# Designing a nanobody against an ester cyclase

Our target is an ester cyclase from Geodermatophilaceae.

Target sequence: MCTDAMTPAETVSAFHRALELRDDSAFGLIAEDFLQHAAGPQGREGFRQTLTTLDHDLDHPTATIHRVVAQNDLVVVQLTMHGRHVASTMPLLAELPPTGNAVAWDFIHIWRVADSSIIEHWACRDDVGLLAQVGGWPQPS

Starting nanobody, numbered sequentially along the chain: QLQLVESGGGLVQAGGSMRLSCAASRNVQYFLMGWHRQAPGKQRELVAKIFLKHIEYADSVKGRFTISRDNTKNTVYLQMNSLKVEDTAVYYCAAEVTFTKLTYWGQGTQVTVSS

Every structure and binding effect here is computed, and would need confirming by experiment.

## 1. F31K and H54V

We begin with binder F31, which rests on target M6 and E10, and binder H54, which touches target L21 and hydrogen-bonds to D23. Together, the F31K and H54V mutations severely compromise predicted affinity. No reliable pose emerges, so we can only suspect that losing the rings costs important packing. The starting sequence remains our working design.

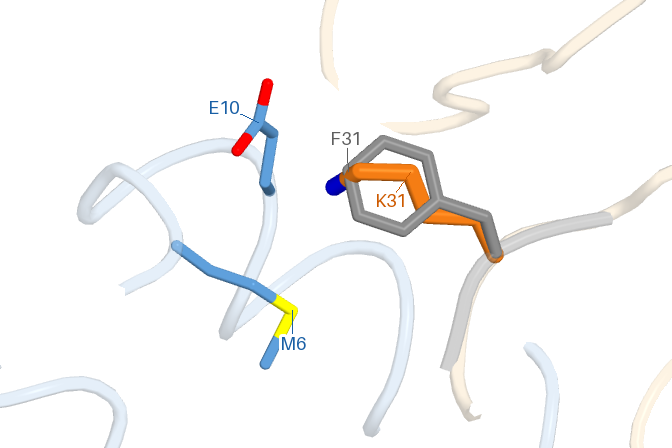
F31K is laid onto the earlier pose, with the old side chain gray, the new one orange, and target M6 and E10 blue. The close-ups each come from a single predicted structure, whose polar contacts are dashed; the text counts only contacts that most of the models share.

## 2. N27H and F99L

Binder N27 touches target D4 and hydrogen-bonds to it through the backbone. Binder F99, in CDR3, sits in a largely hydrophobic target patch: V12, S13, H16, I65, V68 and V77. Adding N27H and F99L should make binding tighter, and we keep both.

H27 still touches D4, without the hydrogen bond. L99 covers the patch except for V77 and gains a backbone hydrogen bond to S13. Leucine may let the loop settle better, though we cannot separate the two mutations.

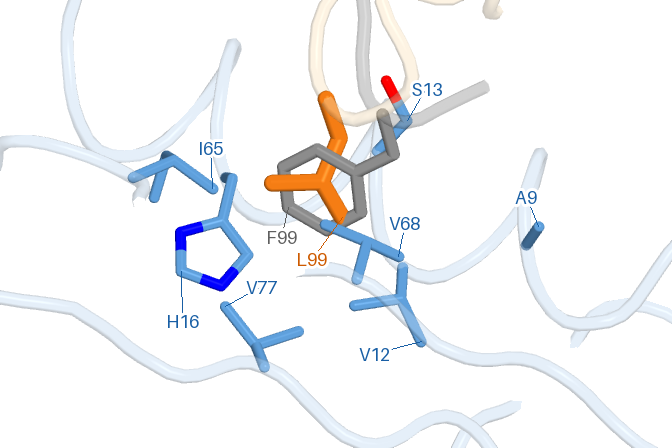
F99L is shown with target A9, V12, S13, H16, I65, V68 and V77.

## 3. F51N and V97N

Binder F51 lies across target A14, R17, A18 and L21, while binder V97 meets target E10. When F51N and V97N are introduced, the modelled complex is far weaker. The binder cannot be placed with confidence; plausibly, polar asparagines are poor substitutes for this nonpolar packing. We keep neither.

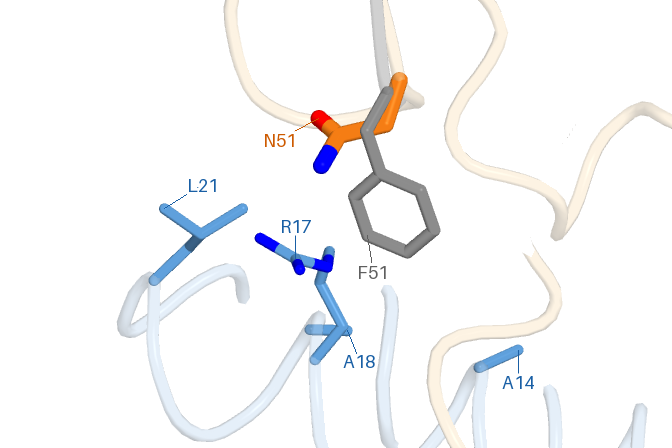
F51N is overlaid on the earlier pose beside target A14, R17, A18 and L21.

## 4. T100I

Binder T100 only grazes target A9 and V68. Carrying T100I, the binder is predicted to bind more readily. Isoleucine now packs against both residues, and a larger side chain without a hydroxyl probably suits these nonpolar neighbours. T100I joins the working design.

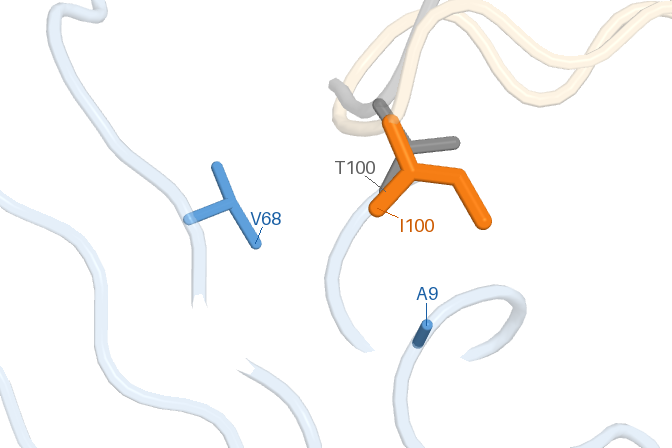
T100I appears beside target A9 and V68.

## 5. R26D and H54R

Binder R26 touches target D4, hydrogen-bonds to the A5 backbone and forms a salt bridge with E10. Binder H54, remember, meets target L21 and D23. The R26D and H54R mutations lower predicted affinity, so we drop them.

D26 keeps only the D4 contact, and R54 only L21. The lost polar bonds may explain this, along with placing an acid near the acidic D4 and E10.

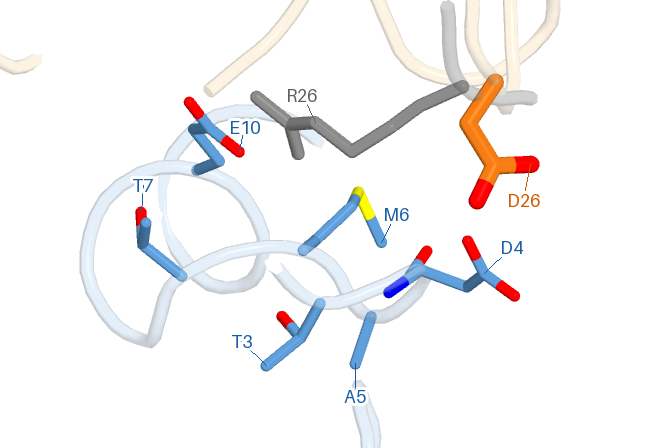
R26D is shown near target D4, A5, M6 and E10.

## 6. R26Y and T98Y

This design again replaces the arginine paired with target E10, along with binder T98, whose backbone bonds to target S13. Adding R26Y and T98Y should weaken binding.

Y26 touches target D4 and M6 but loses the bonds to A5 and E10. Y98 keeps its backbone bond, reaches target H16 and R17, and hydrogen-bonds to E20. These gains apparently cannot repay the lost bonds and some lost packing elsewhere. The working design stands.

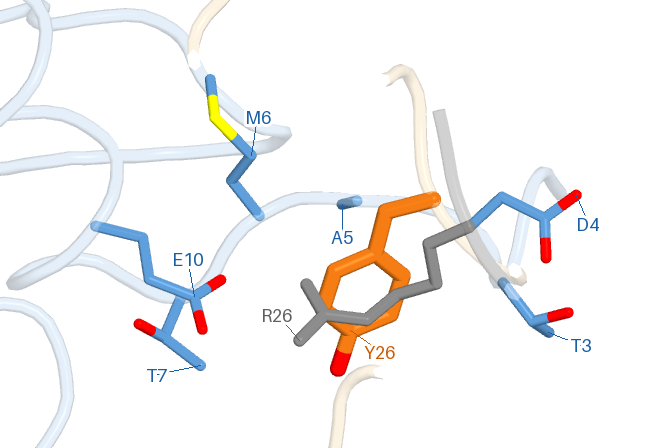
R26Y appears with target D4, A5, M6 and E10.

## 7. Y30N, F51P and H54W

Now consider the binder's rings: Y30 against target M6, A14 and L29; F51 against A14, R17, A18 and L21; and H54 against L21 and D23. With Y30N, F51P and H54W introduced, the complex is predicted to be much weaker.

N30 loses L29, P51 loses the phenylalanine's packing, and W54 loses the D23 hydrogen bond. New backbone bonds from N30 and P51 to R17 seem a poor exchange. We leave these mutations behind.

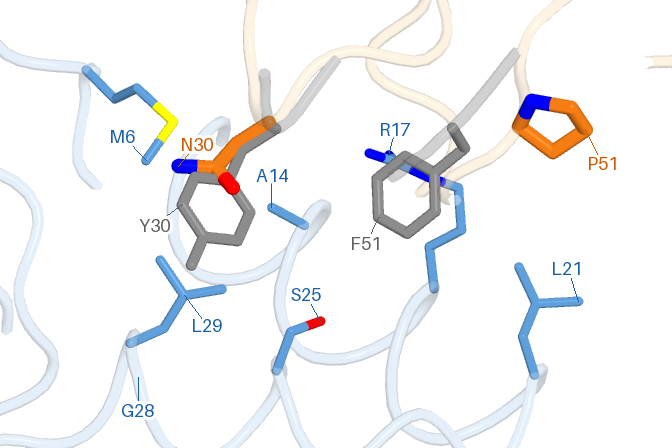
Y30N and F51P are shown with target M6, A14, R17, L21 and L29.

## 8. F31N, F51N and Y104L

Binder F31 covers target M6 and E10, binder F51 covers the helix around target A18, and binder Y104 hydrogen-bonds to E10. Given F31N, F51N and Y104L, the binder is expected to bind far less readily, and we move on without them. There is no dependable pose to inspect, but notice that every design replacing F31 or F51 has fared badly.

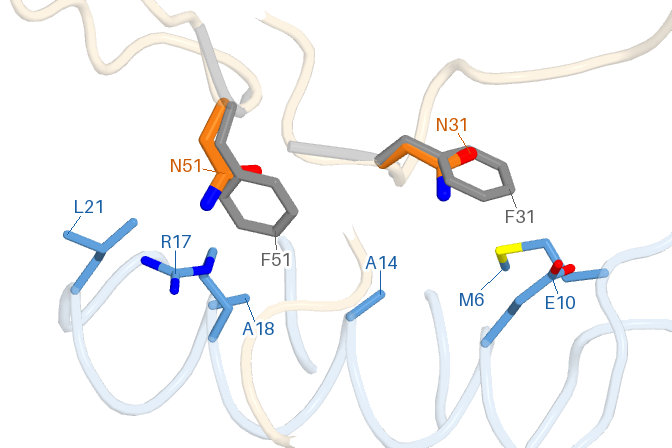
F51N and F31N are placed on the earlier pose with target M6, E10, A14, R17, A18 and L21.

## 9. K53R and L99V

Here binder K53 just brushes target D23, while binder L99 spans the hydrophobic patch, now including target V77. The K53R and L99V mutations sharply reduce predicted affinity.

R53 gains a salt bridge with D23, but V99 retains only target S13 and I65. Valine is probably too short for the patch, and the new charge pair does not rescue the design. We keep neither.

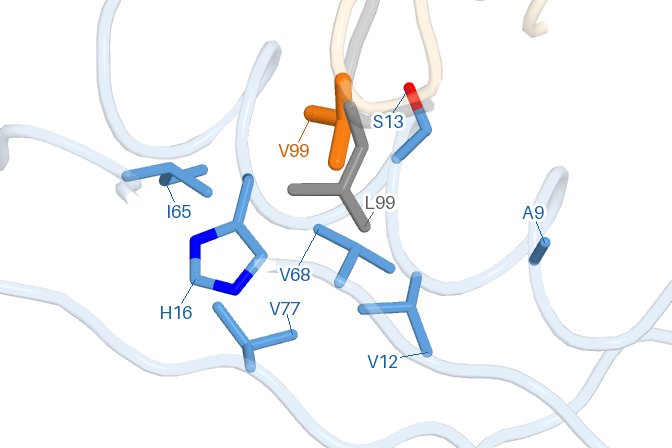
L99V is shown among target V12, S13, H16, I65, V68 and V77.

## 10. L32E and H54R

Binder L32 leans on target R17, and binder H54 contacts target L21 and D23. Adding L32E and H54R should leave binding about the same. E32 forms a salt bridge with R17, while R54 keeps L21 but loses the D23 hydrogen bond. The effects may cancel, or both may be small. Our working design is unchanged.

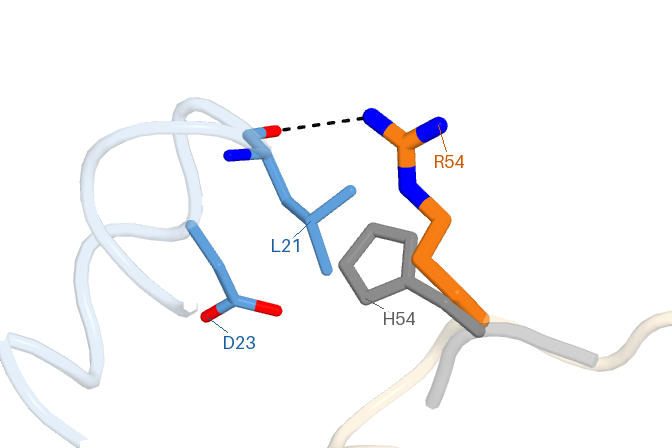
H54R appears beside target L21 and D23.

## 11. L52M, K53Y and L99E

Binder L52 rests against target D23, which binder K53 only skims, and binder L99 fills the hydrophobic patch. When L52M, K53Y and L99E are introduced, the computed complex is far weaker.

M52 adds target A18, and Y53 stays marginal. E99 forms a salt bridge with target R17 but gives up V12, H16, V68 and V77. A carboxylate likely suits that patch poorly, though it is not tested alone. We discard this design.

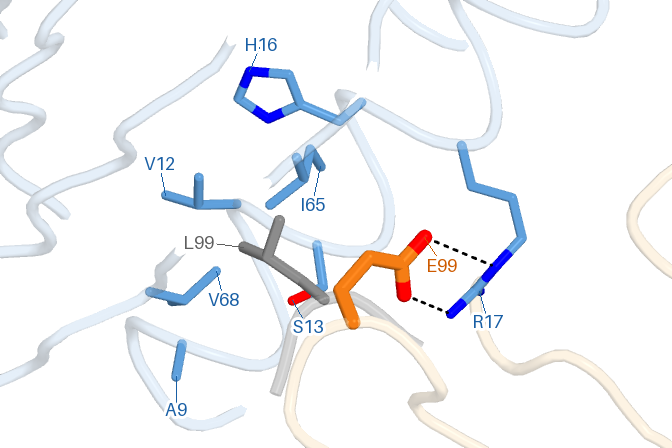
L99E is shown with target V12, S13, H16, R17, I65 and V68.

## 12. H54I and I100M

We return to binder H54, on target L21 and D23, and binder I100, on target A9 and V68. Bearing H54I and I100M, the binder should bind much less readily, so neither stays.

I54 keeps L21 without the D23 bond, M100 keeps both partners, and binder L32 slips off target R17. The contacts do not readily explain so large a drop.

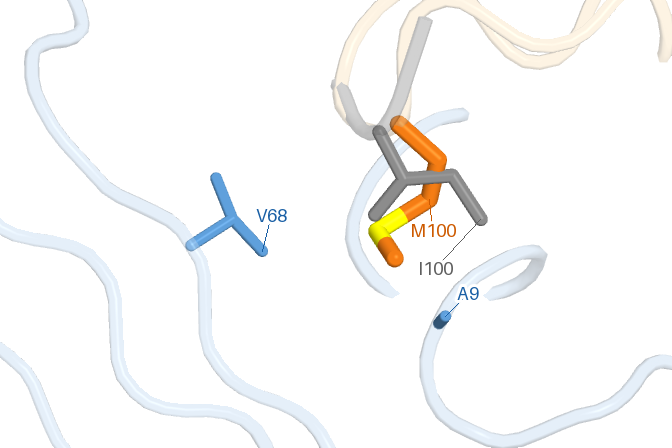
I100M appears with target A9 and V68.

## 13. H27N, Q29E and T98E

Binder H27 touches and hydrogen-bonds to target D4, binder Q29 has no lasting partner, and binder T98 bonds through its backbone to target S13. The H27N, Q29E and T98E mutations boost predicted affinity, and all enter the working design.

Neither the restored N27 nor E29 holds a target contact. E98 keeps the S13 bond and adds packing and a salt bridge with target R17, while binder Y30 and L52 gain packing against target S25. The charge pair is a plausible cause, but no design isolates it.

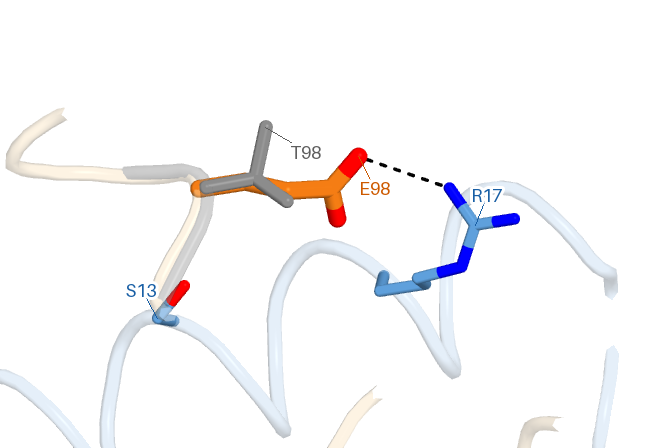
T98E is shown beside target S13 and R17.

## 14. L99G

Binder L99 contacts target V12, S13, H16, I65, V68 and V77. Adding L99G should make binding far weaker. Glycine makes only glancing contact with I65 and V68, which suggests that the leucine side chain anchors this loop. We retain leucine.

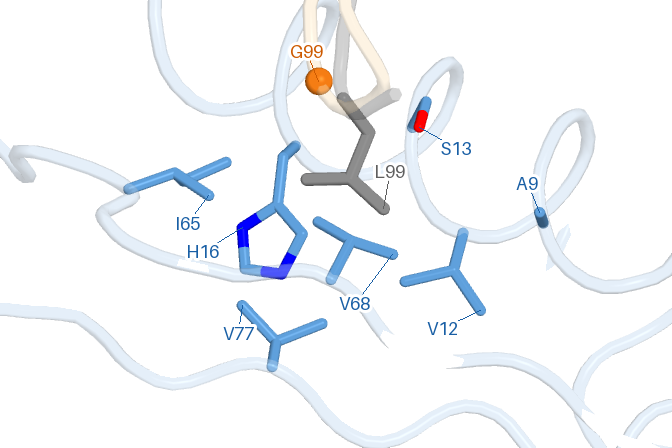
L99G appears among target V12, S13, H16, I65, V68 and V77.

## 15. V28I, Y30F and L32E

In the binder's CDR1, V28 makes no consistent target contact, and L32 touches target R17. Binder Y30 lies against target M6, A14, S25 and L29 and hydrogen-bonds to the S25 backbone. When V28I, Y30F and L32E are introduced, the predicted complex is about as tight as before.

I28 remains uninvolved, and F30 loses only S25, suggesting that the ring matters more than its hydroxyl. E32 gains a salt bridge with R17, perhaps offset because binder E98 loses its R17 packing and sits near the like-charged target E20. The working design stays.

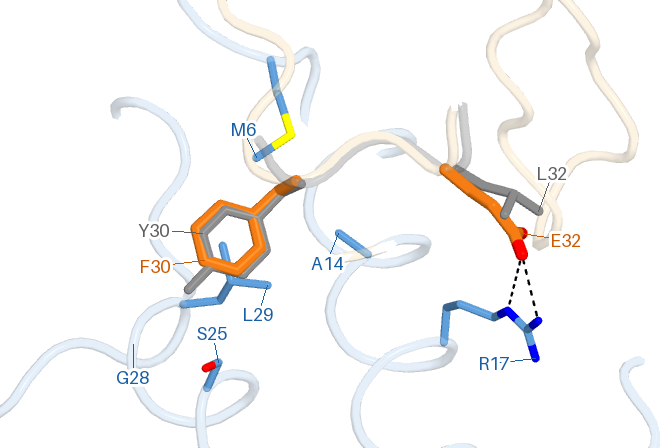
Y30F and L32E are shown with target M6, A14, R17, S25 and L29.

## 16. L32Y, L52I and Y104I

Binder L32 meets target R17, binder L52 meets target D23 and S25, and binder Y104 bonds to target E10. With L32Y, L52I and Y104I, the binder is predicted to bind less readily.

Y32 preserves the R17 contact, but I52 hardly reaches its neighbours and I104 loses E10. Either loss could contribute, and we carry nothing forward.

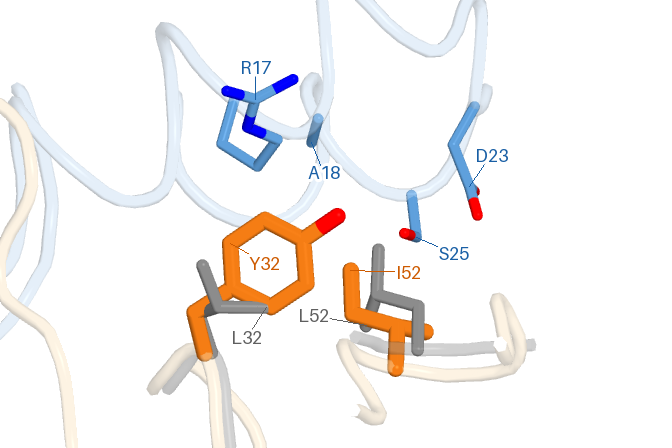
L52I and L32Y appear with target R17, A18, D23 and S25.

## 17. L99W

Binder L99 occupies the hydrophobic patch, its backbone bonded to target S13. The L99W mutation compromises predicted affinity. Tryptophan touches the same residues and hydrogen-bonds to target H16, but both it and binder E98 lose their backbone bonds to S13. Its bulk probably displaces the loop, so leucine stays.

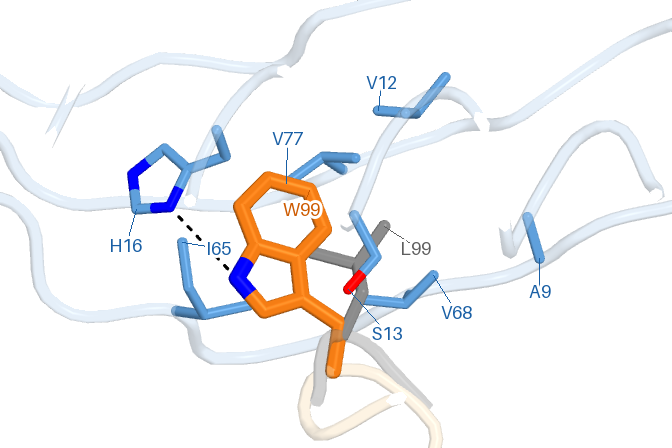
L99W is shown among target V12, S13, H16, I65, V68 and V77.

## What this target wants

Design 13 ranks best overall, with a confidently modelled interface and far better predicted binding than the start. It carries Q29E, T98E, F99L and T100I.

Final sequence: QLQLVESGGGLVQAGGSMRLSCAASRNVEYFLMGWHRQAPGKQRELVAKIFLKHIEYADSVKGRFTISRDNTKNTVYLQMNSLKVEDTAVYYCAAEVELIKLTYWGQGTQVTVSS

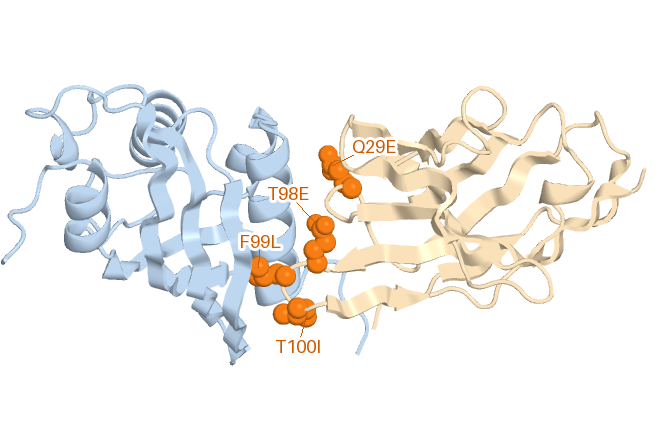
The final complex shows the target in pale blue and the binder in pale orange, with side chains that differ from the start as orange spheres.

So what do the predictions favor? In the binder's CDR3, they favor leucine at 99 for the hydrophobic patch and isoleucine at 100 against target A9 and V68. Single mutations support both choices.

The remaining evidence comes from combined mutations. It favors aromatic rings at binder positions 30, 31 and 51, and glutamate at 98 opposite target R17. It also favors keeping binder R26 and Y104 for target E10, and perhaps binder H54 for target D23. Binder position 32 appears to accept leucine or glutamate.

The predictions argue against tiny, short, acidic or oversized residues at 99, and against trading the aromatic rings for small or polar side chains. New salt bridges look worthwhile only when the hydrophobic packing survives.